# Side-chain recognition in a minibinder to a polymerase beta domain protein

The target is the polymerase beta domain protein region protein from Candidatus Gottesmanbacteria.

Target sequence: MIPSIPLNVQAVVDQIITNYKPQRIILFGSHAEGHATPDSDYDLFMVKDTSGTITKRQYDVWKSITNWSIPFDFIVYTPEEVTQAKNEGSWFMNHIETKGKILYAN

Starting minibinder: QLDNLSDEDKAFAYLNALYYDLKRIAKSGDLSDDEFNKLFKAIYEKYKDIIDIVEQDEDLKEFVKYLFKSAYLKWLKRKARQ

All structures and binding effects described here are computational predictions, and none was measured in an experiment.

## 1. L60F/F63I/R78K

Predicted affinity falls sharply with L60F/F63I/R78K. In the parent sequence, binder L60 rests against target Y59, while binder F63, also in helix 3, lies against the target's helical T55, Q58, Y59 and W62. Binder R78 has no regular partner. The variant cannot be placed reliably on the target. Replacing a broad ring with branched isoleucine may spoil the fit, although none of the mutations is tested alone.

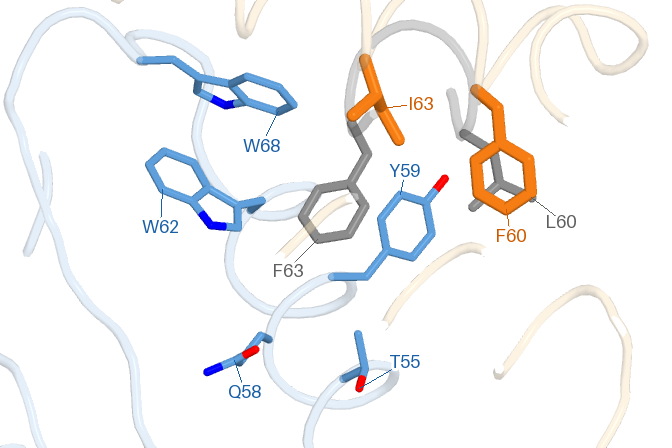
F63I and L60F near target T55, Q58, Y59, W62 and W68, with old side chains gray, new ones orange and target residues blue. Each close-up shows one of several predicted models, with close polar atoms joined by dashes; only those that persist from model to model count as bonds in the text.

## 2. N16Q

N16Q is predicted to be neutral. Binder N16, in helix 1, touches target T53 and hydrogen-bonds to T55, including its backbone. The longer glutamine bonds to the backbone of target I54 instead, and binder D59 loses touch with target K63. One polar arrangement apparently substitutes for another, and the parent sequence stays.

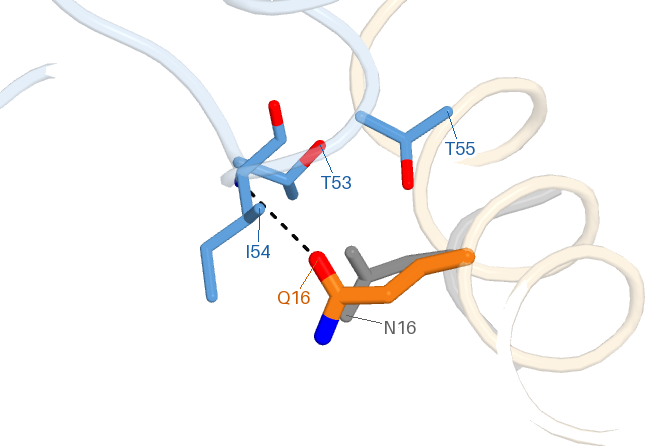
N16Q beside target T53, I54 and T55.

## 3. L15F/Y19P/L60Q

L15F/Y19P/L60Q is strongly disfavored by the calculation. In the parent sequence, binder L15 grazes target T55, binder Y19 lies against and hydrogen-bonds to target Q58, and binder L60 meets target Y59. No dependable binding geometry emerges for the variant. Proline removes the tyrosine's bonding group and may distort helix 1, while glutamine makes a greasy contact polar. Either could contribute.

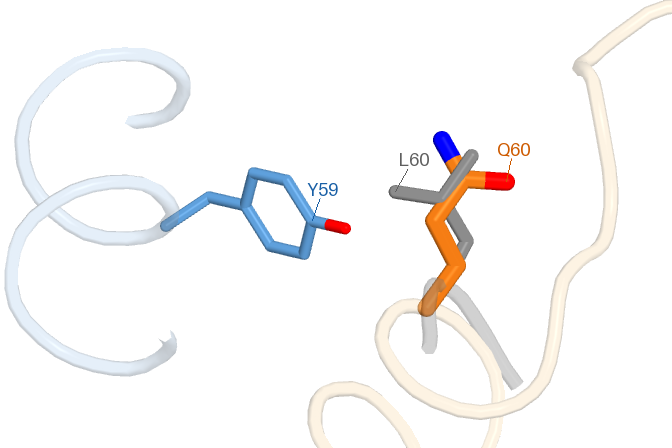
L60Q beside target Y59, with the variant superimposed on the earlier design's pose.

## 4. F12Y/L60M/K74R

F12Y/L60M/K74R underperforms in silico. Binder F12, in helix 1, normally sits against target T55, K56 and Y59, the last shared with binder L60. Binder K74 forms salt bridges with target D41 and D73. Each mutation is chemically conservative, yet the variant's placement is uncertain, so the contacts cannot show which is responsible.

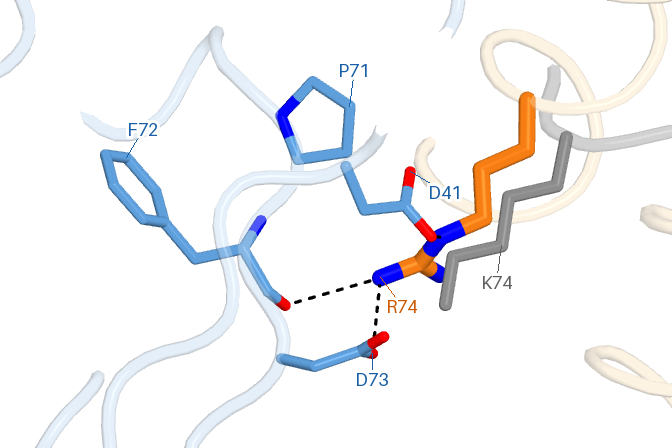
K74R near target D41, P71, F72 and D73.

## 5. F12Q/L60T/R78H

A large predicted loss follows F12Q/L60T/R78H. Both binder F12 and L60 give up hydrophobic side chains for smaller, more polar ones, while position 78 has no stable contact to lose. The complex is no longer modelled with confidence, plausibly because less nonpolar surface is available to cover target Y59.

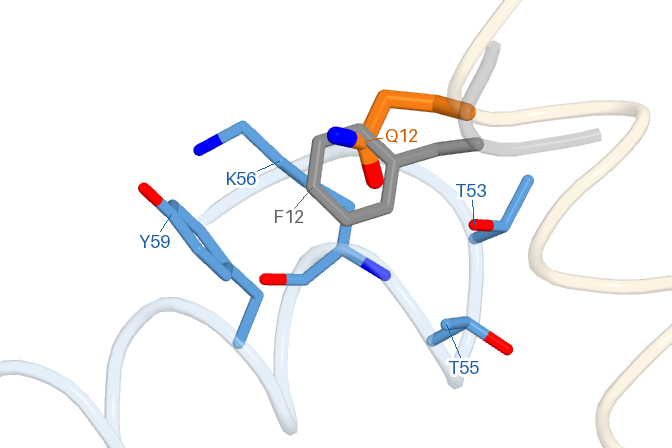
F12Q near target T53, T55, K56 and Y59.

## 6. F12L/Y20F/D59W

With F12L/Y20F/D59W, predicted affinity drops steeply. Leucine removes the ring facing target T55, K56 and Y59, and binder Y20, which only brushes target I54, loses its hydroxyl. Bulky tryptophan replaces binder D59, which touches target Y59 and pairs with target K63. Altered shape around that tyrosine is a possible cause, but there is no trustworthy pose to check it against.

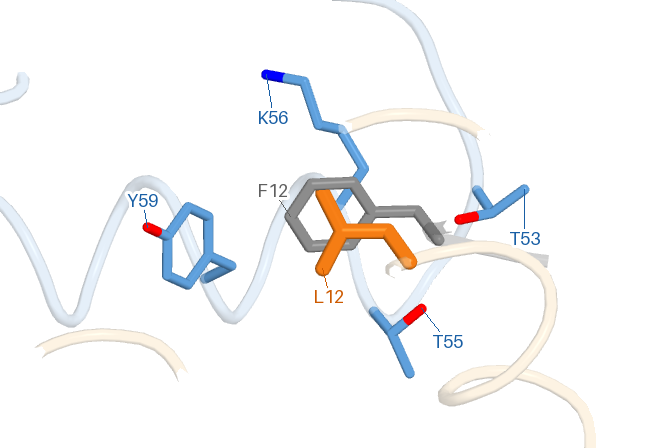
F12L near target T53, T55, K56 and Y59.

## 7. A13F

The calculation is essentially indifferent to A13F. Binder A13 makes marginal contact with the target loop residue T53, and phenylalanine finds no lasting partner. Binder K74 also stops resting against target D41. Extra hydrophobic bulk seems to offer little when it does not engage the target, and the mutation is not kept.

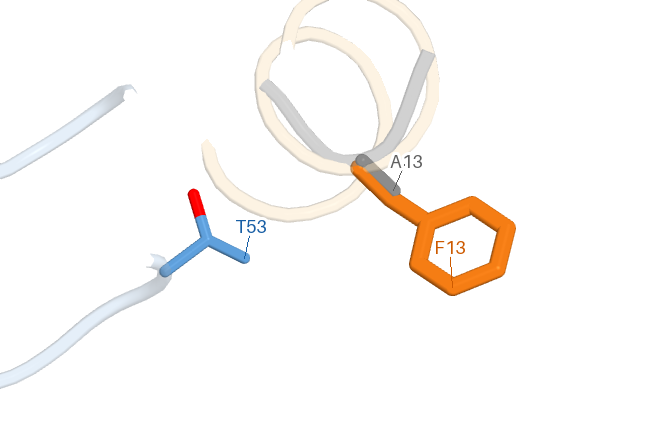
A13F near target T53.

## 8. F12Y/L60M/E62M

F12Y/L60M/E62M is predicted to be highly deleterious. It repeats the changes to binder F12 and L60 from variant 4 and also replaces binder E62, which leans on target W62. Again the binder has no well-defined placement. The recurrence casts suspicion on the shared mutations around target Y59 without separating them.

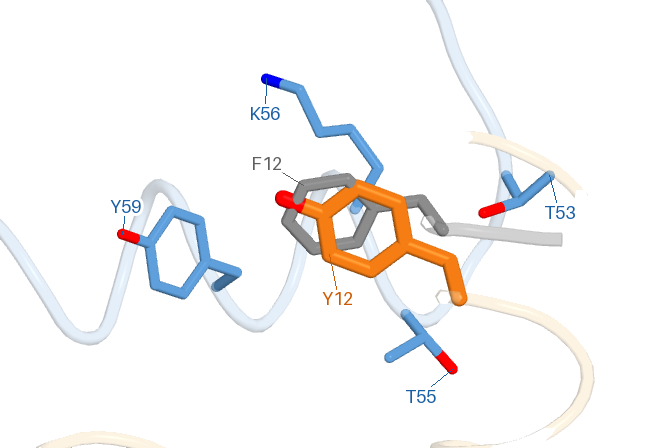
F12Y near target T53, T55, K56 and Y59.

## 9. D59S/E62L/R78H

Predicted affinity falls for D59S/E62L/R78H. Serine cannot reproduce the salt bridge from binder D59 to target K63, and leucine replaces the glutamate beside target W62. Binder R78 has no consistent contact. Removing acidic groups near a target lysine could matter, though the variant's pose is too uncertain to establish this.

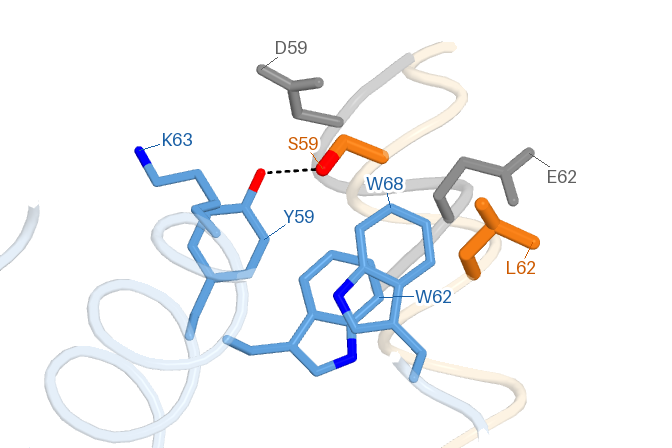
D59S and E62L near target Y59, W62, K63 and W68.

## 10. L15S/D59G/E62D

L15S/D59G/E62D underperforms badly in silico. All the affected binder side chains shrink: L15 near target T55, D59 against target Y59 and K63, and E62 against target W62. No reliable complex results. Lost surface may combine with glycine's tendency to loosen a helix, here helix 3.

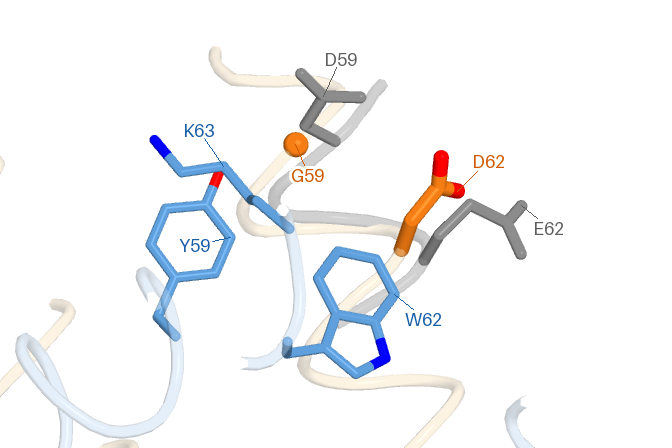
D59G and E62D near target Y59, W62 and K63.

## 11. A13V/E62K/R81K

A13V/E62K/R81K leaves predicted affinity about level. Binder K62 lies against target W62 as glutamate did, suggesting that this contact uses the side chain's methylene groups more than its charge. Binder V13 has no persistent partner, K81 lacks the arginine's salt bridge to target D39, and binder D59 no longer rests against target K63. These peripheral contacts appear dispensable in this combination. The parent sequence is retained.

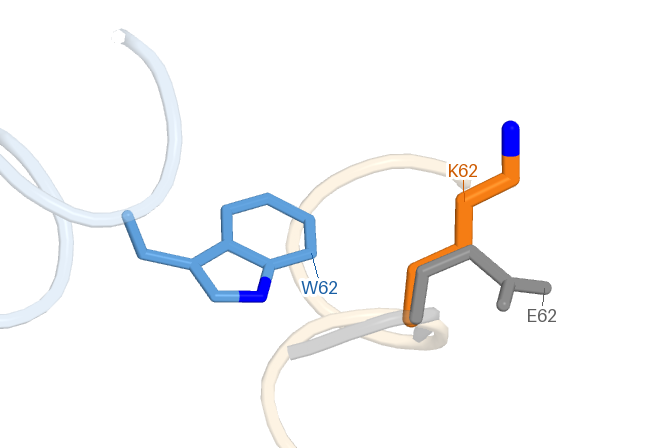
E62K beside target W62.

## 12. L15M/L60Y/K77R

Neither a gain nor a loss is predicted for L15M/L60Y/K77R. Binder M15 still skims target T55, and binder Y60 preserves the contact with target Y59, so position 60 can accommodate a ring. Binder R77 only grazes target D39 and D41, where lysine rested on D39. Contacts from binder N16 to target T53 and from binder D59 to target K63 also fade. The variant is set aside.

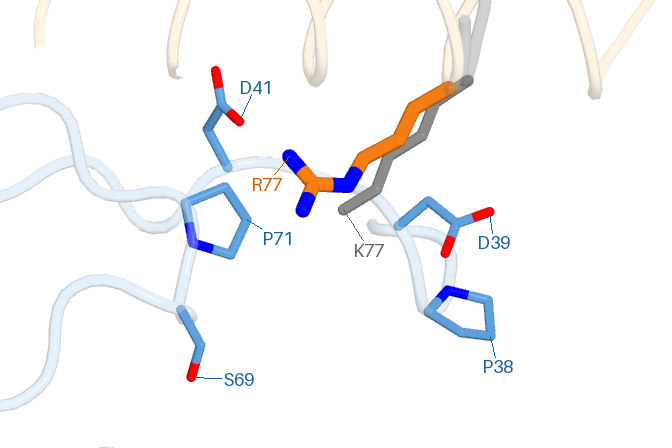
K77R near target P38, D39, D41, S69 and P71.

## 13. S70R

Predicted affinity rises markedly with S70R. Binder S70, in helix 3, has no sustained contact with the target. Arginine reaches target D41 in a loop and D73 in a strand, forming salt bridges with both. It also lies along target P71 and hydrogen-bonds to the backbone of target F72.

Its length and its charged, hydrogen-donating guanidinium group evidently suit this acidic patch. Binder D59 and K74 lose some close contact with target K63 and D41, respectively, but the new interactions appear to outweigh this. As a lone mutation, S70R can be credited with the result, and the variant becomes the parent sequence.

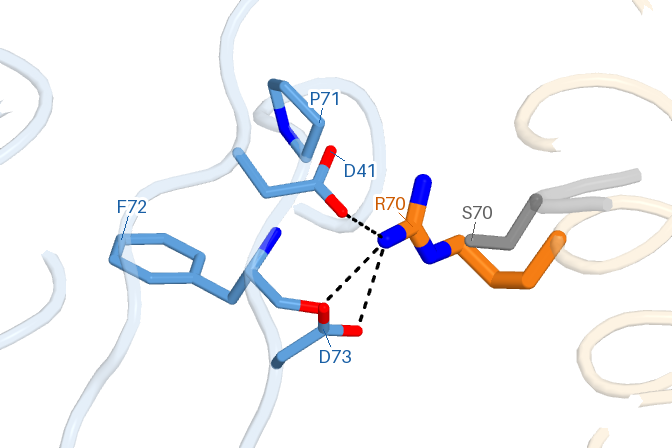
S70R near target D41, P71, F72 and D73.

## 14. F12W/Y19N/F63I

The calculation heavily disfavors F12W/Y19N/F63I relative to the new parent sequence. Binder F12 is enlarged, while Y19 and F63, which both meet target Q58, lose their rings. Even with binder R70 present, the variant has no convincing placement. The acidic patch apparently cannot make up for this much remodelling against the target helix.

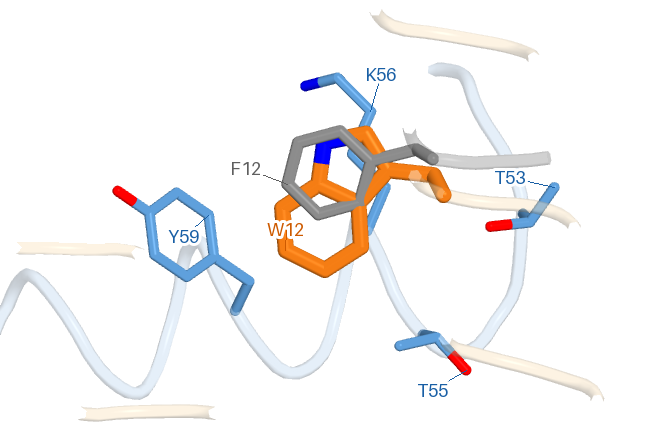
F12W near target T53, T55, K56 and Y59.

## 15. N16D/I51L/L73Q

N16D/I51L/L73Q outperforms the parent sequence in silico. Binder D16 keeps the asparagine's hydrogen bonds to target T55, adds bonds to T53 and the I54 backbone, and nestles against T53 and I54. A carboxylate suits the start of this target helix, where threonine hydroxyls and exposed backbone NH groups can donate hydrogen bonds.

Nearby, binder L15 and Y19 settle against target T55 and binder Y20 against target I54, while binder F63 leaves T55. Binder positions 51 and 73 have no stable target contact before or after. N16D is therefore the likeliest contributor, though it is not isolated. All three mutations enter the parent sequence.

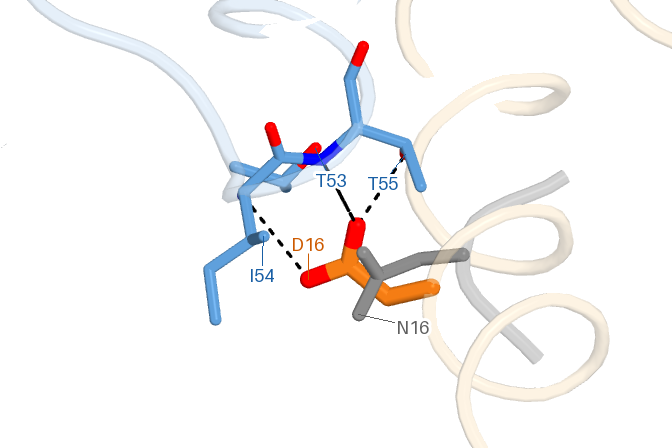
N16D beside target T53, I54 and T55.

## 16. L15M/D16N/Y72E

L15M/D16N/Y72E brings a predicted loss. Restoring binder N16 retains hydrogen bonding to target T55 but gives up the bonds to T53 and the I54 backbone. Binder M15 meets T55 more lightly than leucine did, and binder position 72 stays without a regular partner. This supports a preference for aspartate at 16, although the accompanying mutations may share the cost.

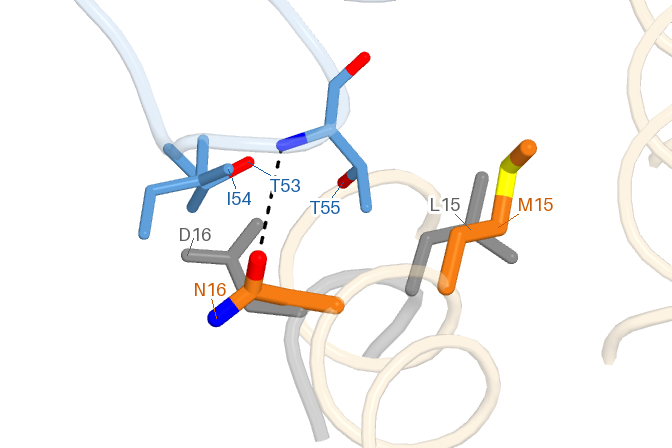
D16N and L15M near target T53, I54 and T55.

## 17. F12D/F63Y/K74R

Predicted affinity plunges with F12D/F63Y/K74R. A charge replaces binder F12's ring beside target Y59, and binder F63 acquires a hydroxyl where it faces target Q58, Y59 and W62. Arginine replaces binder K74, a salt-bridge partner of target D73. The variant's binding mode is unresolved. The cost of burying polar groups is a reasonable but unconfirmed explanation.

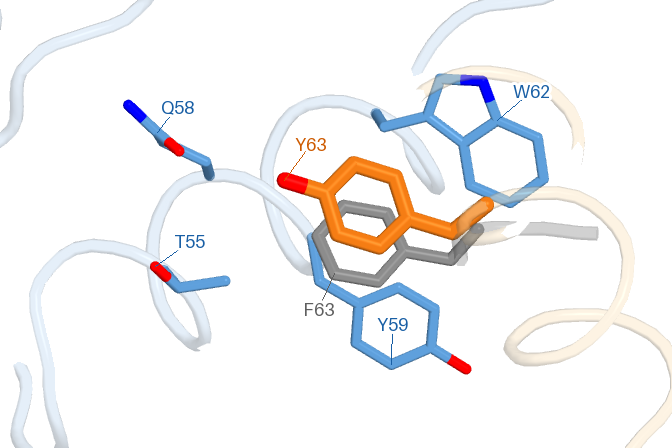
F63Y near target T55, Q58, Y59 and W62.

## 18. E8H/F12A/E62D

E8H/F12A/E62D is predicted to be deleterious. Binder H8 makes fuller contact with target K56 than glutamate did, and binder D62 still meets target W62. However, binder A12 only brushes target T53 and T55, abandoning the phenylalanine's contacts with K56 and Y59. Binder D16 also loses its bond to the target I54 backbone. The missing ring probably matters most, and the parent sequence stands.

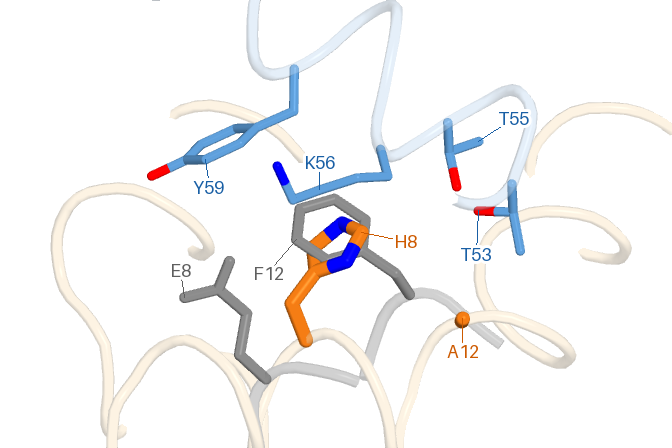
F12A and E8H near target T53, T55, K56 and Y59.

## What the target asks of a binder

The best design is variant 15, which carries N16D/I51L/S70R/L73Q. Its predicted affinity is far above that of the starting minibinder, and its interface is modelled with confidence.

Final sequence: QLDNLSDEDKAFAYLDALYYDLKRIAKSGDLSDDEFNKLFKAIYEKYKDILDIVEQDEDLKEFVKYLFKRAYQKWLKRKARQ

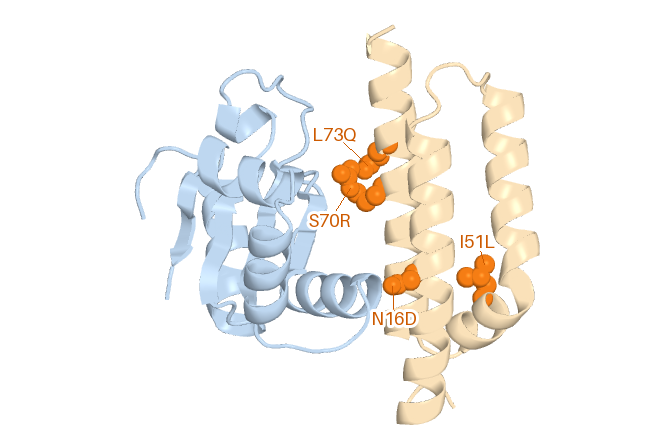
The final complex, with the target pale blue, the binder pale orange and side chains that differ from the start as orange spheres.

The predictions favor polar anchors on either side of an aromatic center. The clearest preference is for arginine at binder position 70, reaching target D41, D73 and the F72 backbone, with binder K74 and K77 supplying further salt bridges to this patch. At binder position 16, they favor a short hydrogen-bond acceptor, preferably aspartate, facing target T53, I54 and T55. Binder L15, Y19 and Y20 add nonpolar contact around it, and Y19 also bonds to target Q58.

In the center, the calculations favor retaining binder F12 and F63 against the target helix bearing Y59 and W62, with binder Y66 against target W62 and W68. Every variant altering F12, Y19 or F63 underperforms in silico, though always with other mutations present. Binder position 60 accepts leucine or tyrosine, and position 62 accepts glutamate or lysine.

The predictions argue against shrinking the central rings or adding polar groups to them, placing proline or glycine in the contacting helices, and replacing binder D59, although these cautions also rest on combined mutations. Added bulk at binder position 13, where it finds no partner, brings no predicted gain.